# A helical minibinder against a flavodoxin-like protein

The starting design was a 77-residue minibinder whose three helices gathered around one helix of its target, a flavodoxin-like domain-containing protein from Betaproteobacteria.

Target sequence: MKRILVVCYSRTGRTRRVAEAIALQCDADLDGIKDRVPRQGQLGYLRSALQALLHTTPWIQPARRPVGDYSLVIIGTPVWGWNMASPVRSYLSRYADRCRRVAFFCTCGGAGADKVLADLQRLSGKRALATLALPRQVIDHGQFDEPVAQFVRRFNGQRGESVSGARLAA

Starting design: QRKEKELRKYKALAYAEYGRVVEEDDDDDDDDDDDEKKEKKKRFEKMLKRMEDYFKKNGDGKSPEETFKLFMDEMFS

This is the structural model for those sequences.
Amino acid sequence: MKRILVVCYSRTGRTRRVAEAIALQCDADLDGIKDRVPRQGQLGYLRSALQALLHTTPWIQPARRPVGDYSLVIIGTPVWGWNMASPVRSYLSRYADRCRRVAFFCTCGGAGADKVLADLQRLSGKRALATLALPRQVIDHGQFDEPVAQFVRRFNGQRGESVSGARLAA
Amino acid sequence: QRKEKELRKYKALAYAEYGRVVEEDDDDDDDDDDDEKKEKKKRFEKMLKRMEDYFKKNGDGKSPEETFKLFMDEMFS
């Protein structure tokens, strides 16, 4: 039985909008990563940057969905100073071993996406079925349906269906 | 012109917050070694230098609060 979970952390909602689009296109359950760290204001920015820079793993609320019941867990993060958000690091540290397969996406304002996607794979100990990086401008203009569809096609084909050179199916 | 005075304020804020972040991480630090602590401090000191350089290059004609906000926005690029 094929079940897909999309999980993300989002401070401003941008990453969550992408997560929602992915979940809709692949009929996935959706969960959010929640922590208790105050992140608003200039002090919140500084704390968030330092946590990401120092690779900390803050406390996170336990996952609301039974992660091991899903054949694919799709994990999304904003890029903070060329790092994954620290709550996402906590999630992977706690749950990656329970995931059967993974895919990753990130949202970014500039550089760092390739590094973060590589770091997510390294930390999870798994090679992702697909990765996606979406620039802030693309998200803010609502221009991400097609990149999401291409991402979903990498894993939402039918079981036993491989992408052949002559046929590319969703 | 008062860049050094204001920079000292924001460096103090960064040191205080660094200490708090390291303190909160101590509950998971039973297996941290000295090399990991040195690497974290190195990354922090590199960030401080970037902040210091940013204030020197971009602080003229702006409030210190505005300069700090712009620096933080670059960290979240």
């Amino acid at each position: 039985m094929k079940r897909i979970l999309v999980v993300c952390y989002s401070r401003t909602g941008r990453t969550r909008r992408v997560a929602e689009a992915i979940a809709l296109q692949c009929d996935a359950d959706l969960d959010g990563i929640k922590d208790r760290v105050p992140r608003q204001g200039q002090l919140g920015y500084l704390r968030s940057a330092l946590q990401a820079l120092l690779h900390t793993t803050p406390w996170i609320q336990p996952a609301r969905r039974p992660v091991g019941d899903y054949s694919l867990v799709i994990i999304g993060t904003p890029v903070w100073g060329w790092n994954m958000a620290s709550p996402v690091r906590s999630y992977l540290s706690r749950y990656a071993d329970r995931c059967r397969r993974v895919a990753f996406f990130c949202t970014c304002g500039g550089a760092g996406a390739d590094k973060v996607l590589a770091d997510l794979q390294r930390l999870s100990g798994k090679r992702a079925l697909a990765t996606l990086a979406l620039p802030r401008q693309v998200i803010d203009h609502g221009q991400f349906d097609e990149p999401v569809a291409q991402f979903v096609r990498r894993f939402n084909g039918q079981r036993g269906e491989s992408v052949s050179g002559a046929r590319l199916a969703a | 012109q008062r860049k050094e005075k204001e920079l000292r304020k924001y460096k103090a804020l960064a040191y205080a917050e660094y200490g708090r972040v390291v303190e909160e991480d101590d509950d998971d630090d039973d297996d941290d070694d000295d090399d990991e602590k040195k690497e974290k401090k190195k990354r922090f000191e590199k960030m401080l230098k970037r902040m210091e350089d940013y204030f020197k290059k971009n602080g003229d004609g702006k409030s210190p609060e505005e300069t700090f906000k712009l620096f933080m926005d670059e960290m979240f690029s």

The binder's first two helices covered target Leu46, Leu50, Leu53 and Leu54. Its third ran past target Gln42 and Tyr45 to the target loop holding Trp80 and Gly81. All structures and changes in binding were computed predictions, and none was checked by experiment.

Each round applied several script-chosen swaps to the working design, the best so far. Residues not marked as the target's belong to the binder.

## Round 1: Tyr18 to Leu, Phe76 to Ser

Tyr18, in the first helix, touched target Leu54, while Phe76, ending the third, nestled among target Tyr45, Ser48, Ala49 and Trp80. Replacing both rings was expected to hurt binding. Leu18 kept its contact, but Ser76 traded its packing for a hydrogen bond to the backbone of target Val79, probably poor compensation.

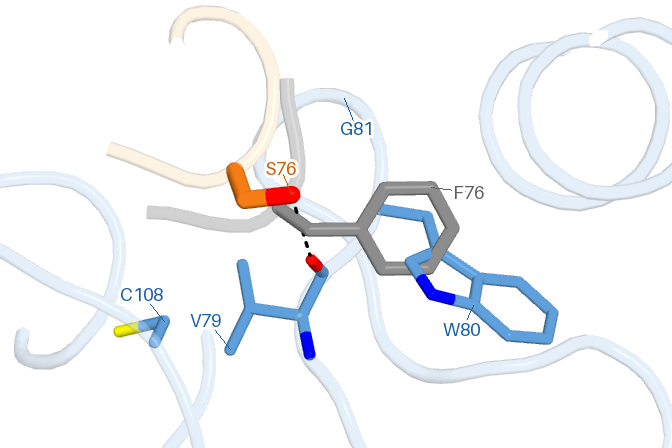
Phe76 to Ser, with the old binder laid onto the new pose, showing the old side chain gray, the new orange, and target Val79, Trp80 and Gly81 blue. The close-ups each come from a single predicted structure, whose polar contacts are dashed; the text goes by what most predictions agree on, which may be fewer bonds.

## Round 2: Tyr18 to Gln, Lys69 to Gly, Phe76 to Tyr

The same two rings changed along with Lys69, which grazed target Gln42. This set was expected to hurt greatly, and the binder could not be placed reliably. Glycine may have loosened the third helix, or the added polar groups may have suited their nonpolar surroundings poorly.

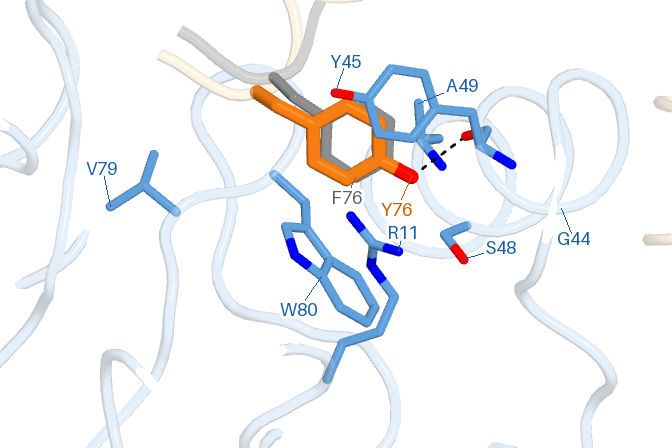
Phe76 to Tyr beside target Tyr45, Ser48, Ala49 and Trp80.

## Round 3: Leu13 to Trp, Phe68 to Ser, Met72 to Phe

All three original residues met target Leu46, with Phe68 also reaching target Gln42 and Met72 target Tyr45. The swaps were expected to hurt badly. No dependable complex emerged, perhaps because two larger side chains and one much smaller could not preserve the fit around that leucine.

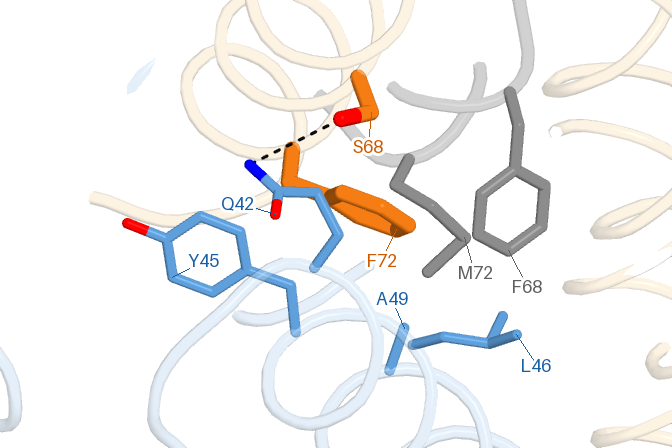
Met72 to Phe and Phe68 to Ser near target Gln42, Tyr45 and Leu46.

## Round 4: Lys69 to Tyr, Met75 to Phe

In the third helix, Lys69 only brushed target Gln42, and Met75 shared a backbone hydrogen bond with target Gly81. The aromatic pair was expected to help, and it entered the working design.

Tyr69 lay against target Gly41, Gln42 and Tyr45 and hydrogen-bonded to that glutamine's backbone. Phe75 kept the backbone bond while adding contact with target Ala49 and Trp80, and Tyr10 gained a hydrogen bond to target Gln42. Both rings plausibly covered underused surface, though neither was tested alone.

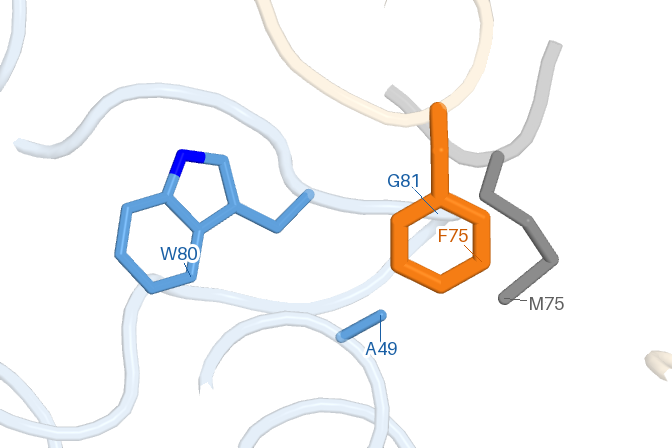
Met75 to Phe with target Ala49, Trp80 and Gly81.

## Round 5: Lys40 to Ala, Arg43 to Asn, Asp73 to Glu

In the second helix, Lys40 touched target Leu54 and Arg43 hydrogen-bonded to the backbone of target Leu53. Asp73 skimmed target Tyr45 and Arg136. Together the swaps were expected to hurt severely. Although Glu73 gained a salt bridge with target Arg14 and a hydrogen bond to target Tyr45, the shorter Asn43 lost the backbone bond, which may have mattered more.

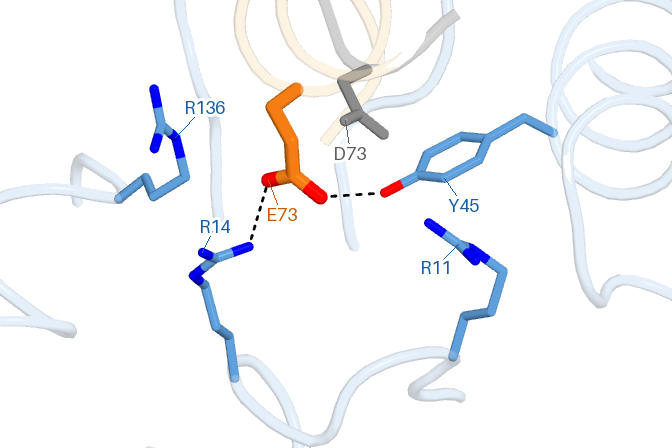
Asp73 to Glu among target Arg11, Arg14, Tyr45 and Arg136.

## Round 6: Met47 to Phe, Tyr69 to Ala, Phe75 to Pro

Met47 rested on target Leu50 and Leu53, while Tyr69 and Phe75 held their contacts around target Gln42 and Gly81. Changing them was expected to hurt. Phe47 additionally reached target Leu46, but Ala69 made scant contact and Pro75 none that lasted. Losing both rings, with proline straining the helix, was the likely cost.

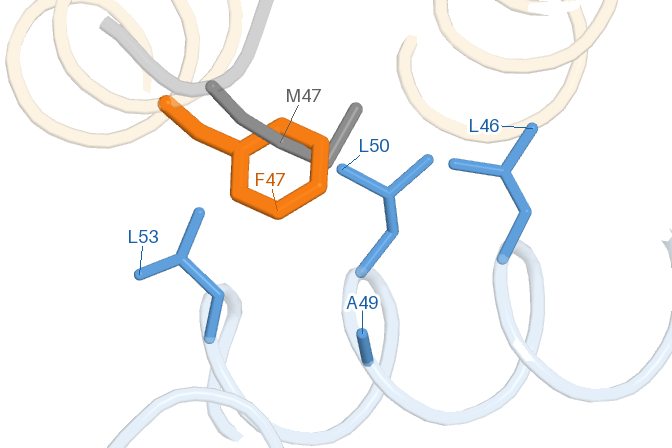
Met47 to Phe facing target Leu46, Leu50 and Leu53.

## Round 7: Arg43 to Asn, Phe68 to Ala, Tyr69 to Arg

Arg43 held target Leu53, and the neighbouring rings together covered target Gln42, Tyr45 and Leu46. These swaps were expected to hurt greatly, leaving the binder's position uncertain. Disturbing two separate anchoring regions at once probably contributed.

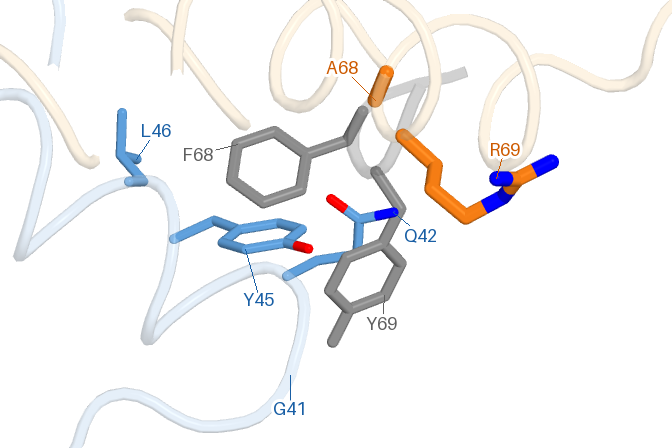
Tyr69 to Arg and Phe68 to Ala by target Gly41, Gln42, Tyr45 and Leu46.

## Round 8: Glu17 to Val, Lys40 to Tyr, Phe76 to Leu

Glu17 lay against target Leu46 and Leu50 and formed a salt bridge with target Arg47. Lys40 touched target Leu54, and Phe76 sat between target Tyr45 and Trp80. The combination was expected to help, and all three swaps were carried forward.

Val17 kept the packing without the salt bridge, and Tyr40 stayed on target Leu54. Leu76 occupied the same pocket, adding contact with target Arg11 and a hydrogen bond from its backbone to target Trp80. Asp73 also paired with target Arg11. Removing charges beside the target's leucines may have made them easier to bury, while Leu76 may have let the helix end settle closer.

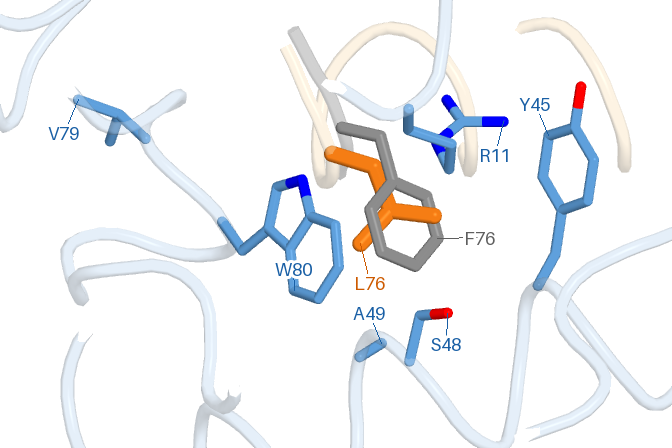
Phe76 to Leu amid target Arg11, Tyr45, Ala49 and Trp80.

## Round 9: Ala14 to Arg, Arg50 to Ser, Phe75 to Gln

Ala14 sat against target Leu46, Arg50 grazed target Trp82, and Phe75 covered target Ala49, Leu53 and Gly81. Their replacement was expected to hurt sharply. No trustworthy arrangement was found; arginine may have crowded the alanine's space while glutamine weakened a nonpolar contact.

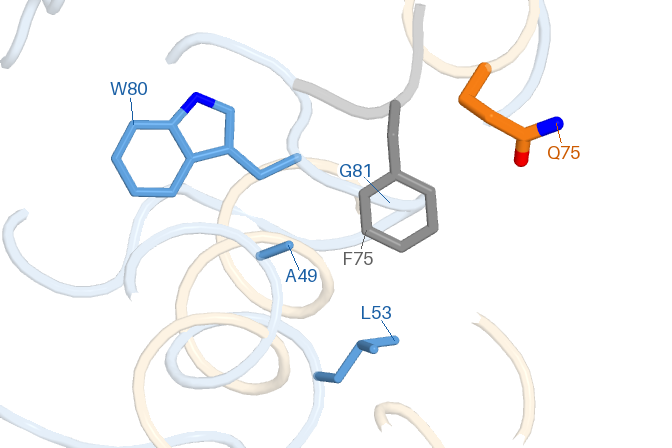
Phe75 to Gln, overlaid on the earlier pose, with target Ala49, Leu53 and Trp80.

## Round 10: Ala14 to Gly, Val17 to Thr, Glu65 to Ile

Ala14 and Val17 both touched target Leu46, and Glu65 hydrogen-bonded to target Gln42. The swaps were expected to hurt greatly, and the complex was too uncertain to interpret. Possible causes included a less stable first helix and isoleucine's lack of a hydrogen-bonding side chain.

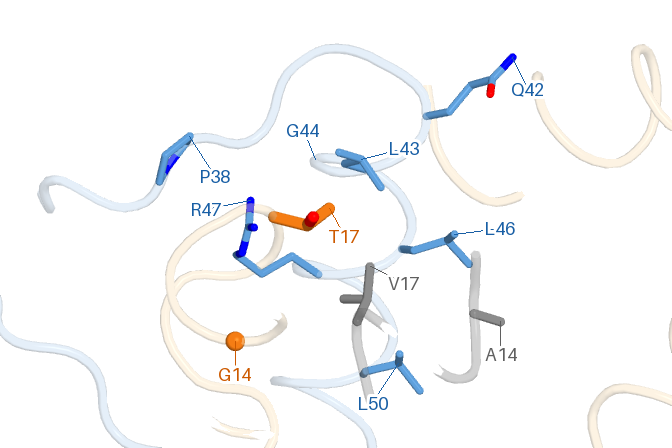
Val17 to Thr and Ala14 to Gly, overlaid on the earlier pose, near target Leu46, Arg47 and Leu50.

## Round 11: Lys9 to Arg, Asp28 to Lys, Phe44 to Leu

Lys9, in the first helix, and Asp28, in a loop, had no lasting target contact, whereas Phe44 met target Leu50. This set was expected to help and joined the working design. Leu44 kept the same partner, Arg9 brushed target Gln42, Lys28 stayed free, and Met47 lost contact with target Leu50. These contacts did not explain the gain.

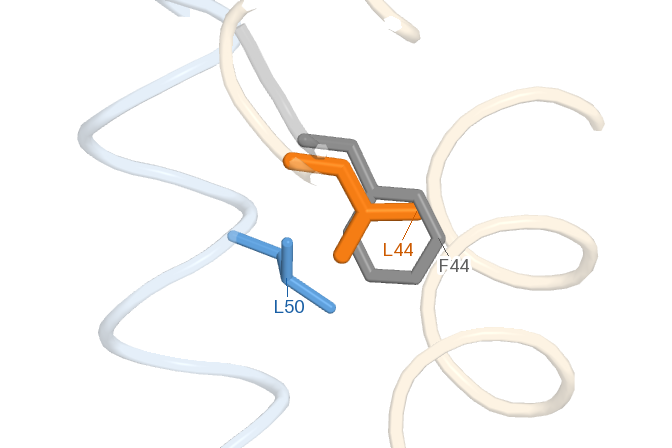
Phe44 to Leu next to target Leu50.

## Round 12: Ala14 to Arg, Leu44 to Asn

Ala14 and Leu44 touched target Leu46 and Leu50, respectively. Making both polar was expected to hurt badly. The binder had no reliable placement, plausibly because leucines offer no hydrogen bonds to replace those that buried polar groups lose with water.

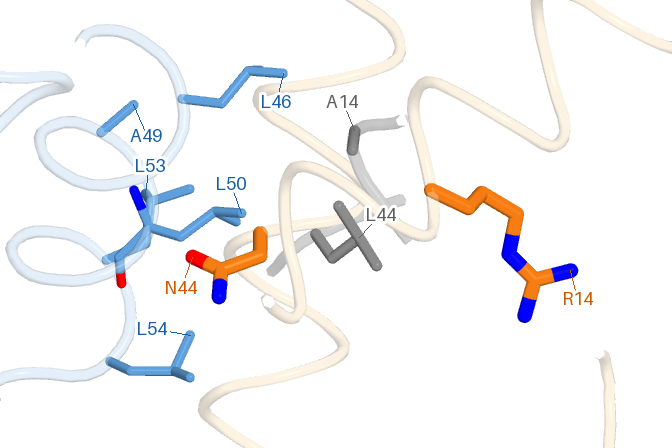
Leu44 to Asn and Ala14 to Arg, overlaid on the earlier pose, by target Leu46 and Leu50.

## Round 13: Val22 to Ser, Glu24 to Gln, Glu74 to Asp

Val22 and Glu74 lightly contacted target Leu54 and Arg136, respectively, while Glu24 formed a salt bridge with target Arg47. The swaps were expected to make little difference and were not kept. Both light contacts survived and the bridge disappeared, suggesting that it contributed little.

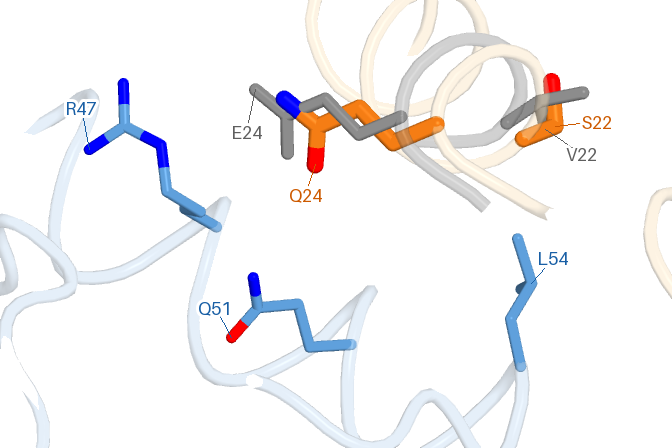
Glu24 to Gln and Val22 to Ser with target Arg47, Gln51 and Leu54.

## Round 14: Arg43 to Lys, Asp60 to Lys

Arg43 leaned on target Leu53 and bonded to its backbone; Asp60 lay in a loop without a steady target partner. Binding was expected to stay about level, so the working design stood. Lys43 preserved both interactions, suggesting that another long hydrogen-bond donor could serve here.

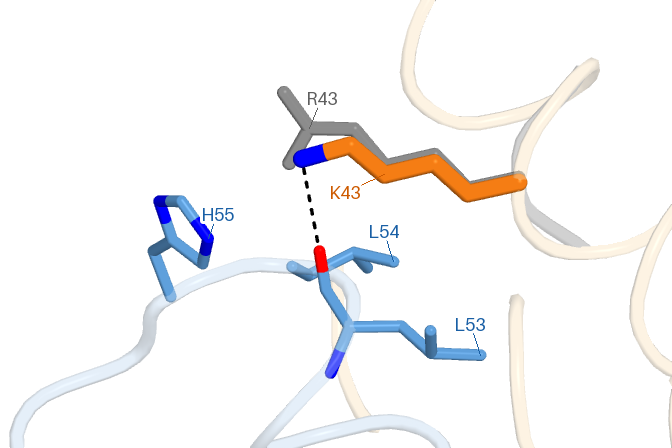
Arg43 to Lys beside target Leu53, Leu54 and His55.

## Round 15: Tyr18 to Phe, Arg20 to Thr, Arg43 to Lys

Tyr18 touched target Leu54, Arg20 had no persistent target contact, and Arg43 held target Leu53. This trio was expected to hurt greatly. Phe18 kept its contact, Lys43 retained only the hydrogen bond, Asp25 left target Thr56, and Leu76 lost a backbone bond to target Arg11. Since Lys43 had been tolerated before, the first-helix swaps or the combination seemed likelier causes.

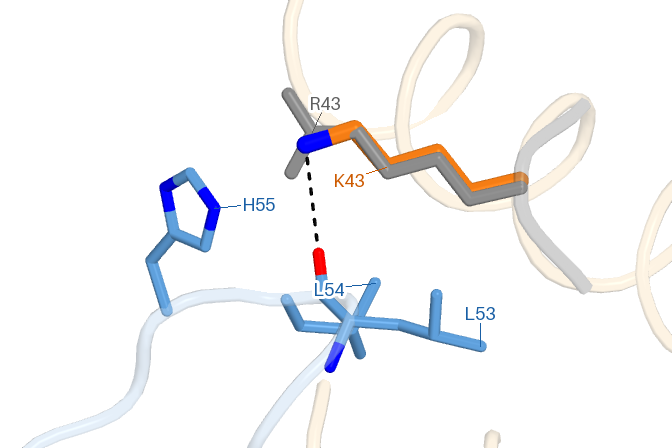
Arg43 to Lys near target Leu53, Leu54 and His55.

## Round 16: Leu13 to Tyr, Phe68 to Trp

Leu13 contacted target Leu43 and Leu46, and Phe68 target Gln42 and Leu46. Enlarging both was expected to hurt. Tyr13 exchanged target Leu43 for target Gln42, and Trp68 added target Tyr45. However, Tyr10 lost target Gln42 and Ala14 lost target Leu46, as though the larger rings had displaced their neighbours.

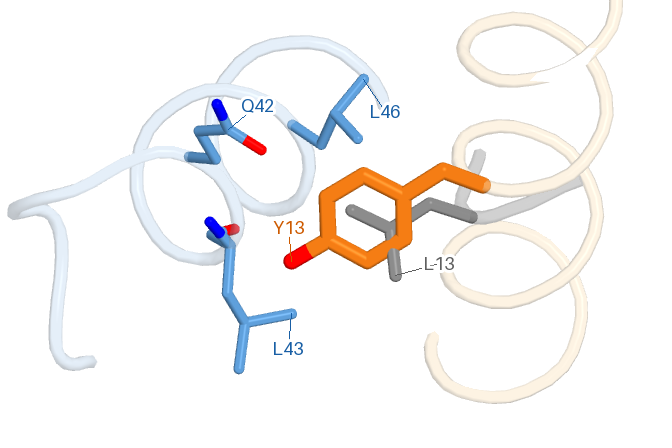
Leu13 to Tyr with target Gln42, Leu43 and Leu46.

## Round 17: Ala14 to Lys, Arg43 to His, Glu74 to Val

Ala14 met target Leu46, Arg43 bonded to target Leu53, and Glu74 skimmed target Arg136. The swaps were expected to hurt severely, and no credible complex resulted. Lysine may have been too long for its site and histidine too short to reach the target backbone.

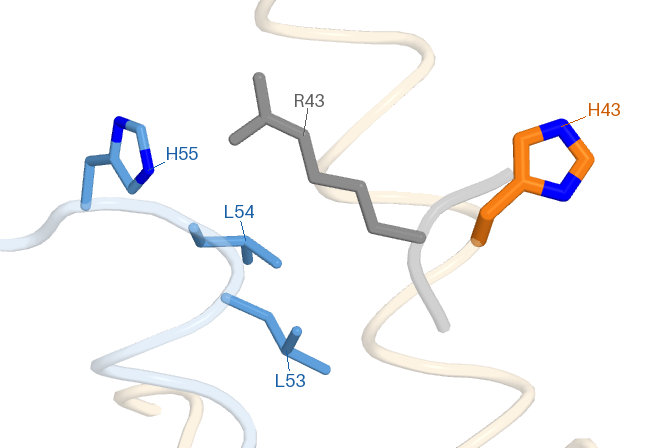
Arg43 to His, overlaid on the earlier pose, beside target Leu53, Leu54 and His55.

## The final design and what the target wants

The best design was that of round 11, predicted to bind far better than the start, with a confidently modelled interface. It carried Lys9 to Arg, Glu17 to Val, Asp28 to Lys, Lys40 to Tyr, Phe44 to Leu, Lys69 to Tyr, Met75 to Phe and Phe76 to Leu.

Final design: QRKEKELRRYKALAYAVYGRVVEEDDDKDDDDDDDEKKEYKKRLEKMLKRMEDYFKKNGDGKSPEETFYLFMDEFLS

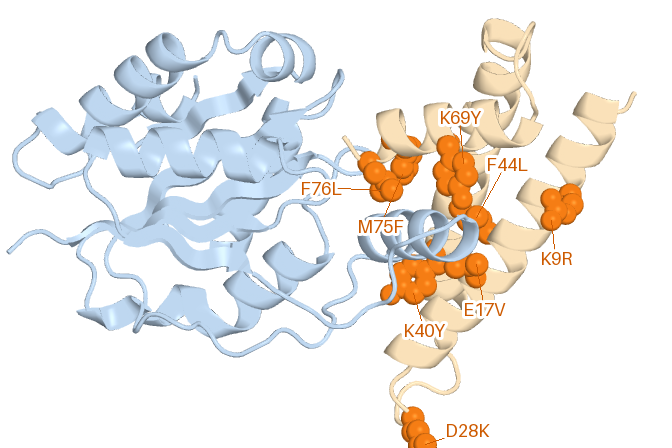
The final complex, with the target pale blue, the binder pale orange and side chains that differ from the start as orange spheres.

The predictions favored closely fitted, largely nonpolar cover for target Leu46, Leu50, Leu53 and Leu54. This came from a small Ala14, aliphatic side chains at binder positions 13, 17 and 44, methionines at 47 and 72, and rings at 18, 40 and 68. Along the third helix, they favored Tyr69 by target Gln42, Phe75 over target Ala49, and Leu76 between target Tyr45 and Trp80. The preferred polar contacts included a long donor at position 43 for the backbone of target Leu53, and backbone bonds from the binder's tail to target Val79 through Gly81. Salt bridges to target Arg47 appeared dispensable.

The predictions disfavored sets that replaced Ala14 with glycine or a long charged residue, shortened position 43 to asparagine or histidine, resized Phe68, or put polar groups at 44, 75 or 76. Because swaps always came in groups, each of these preferences remained an inference.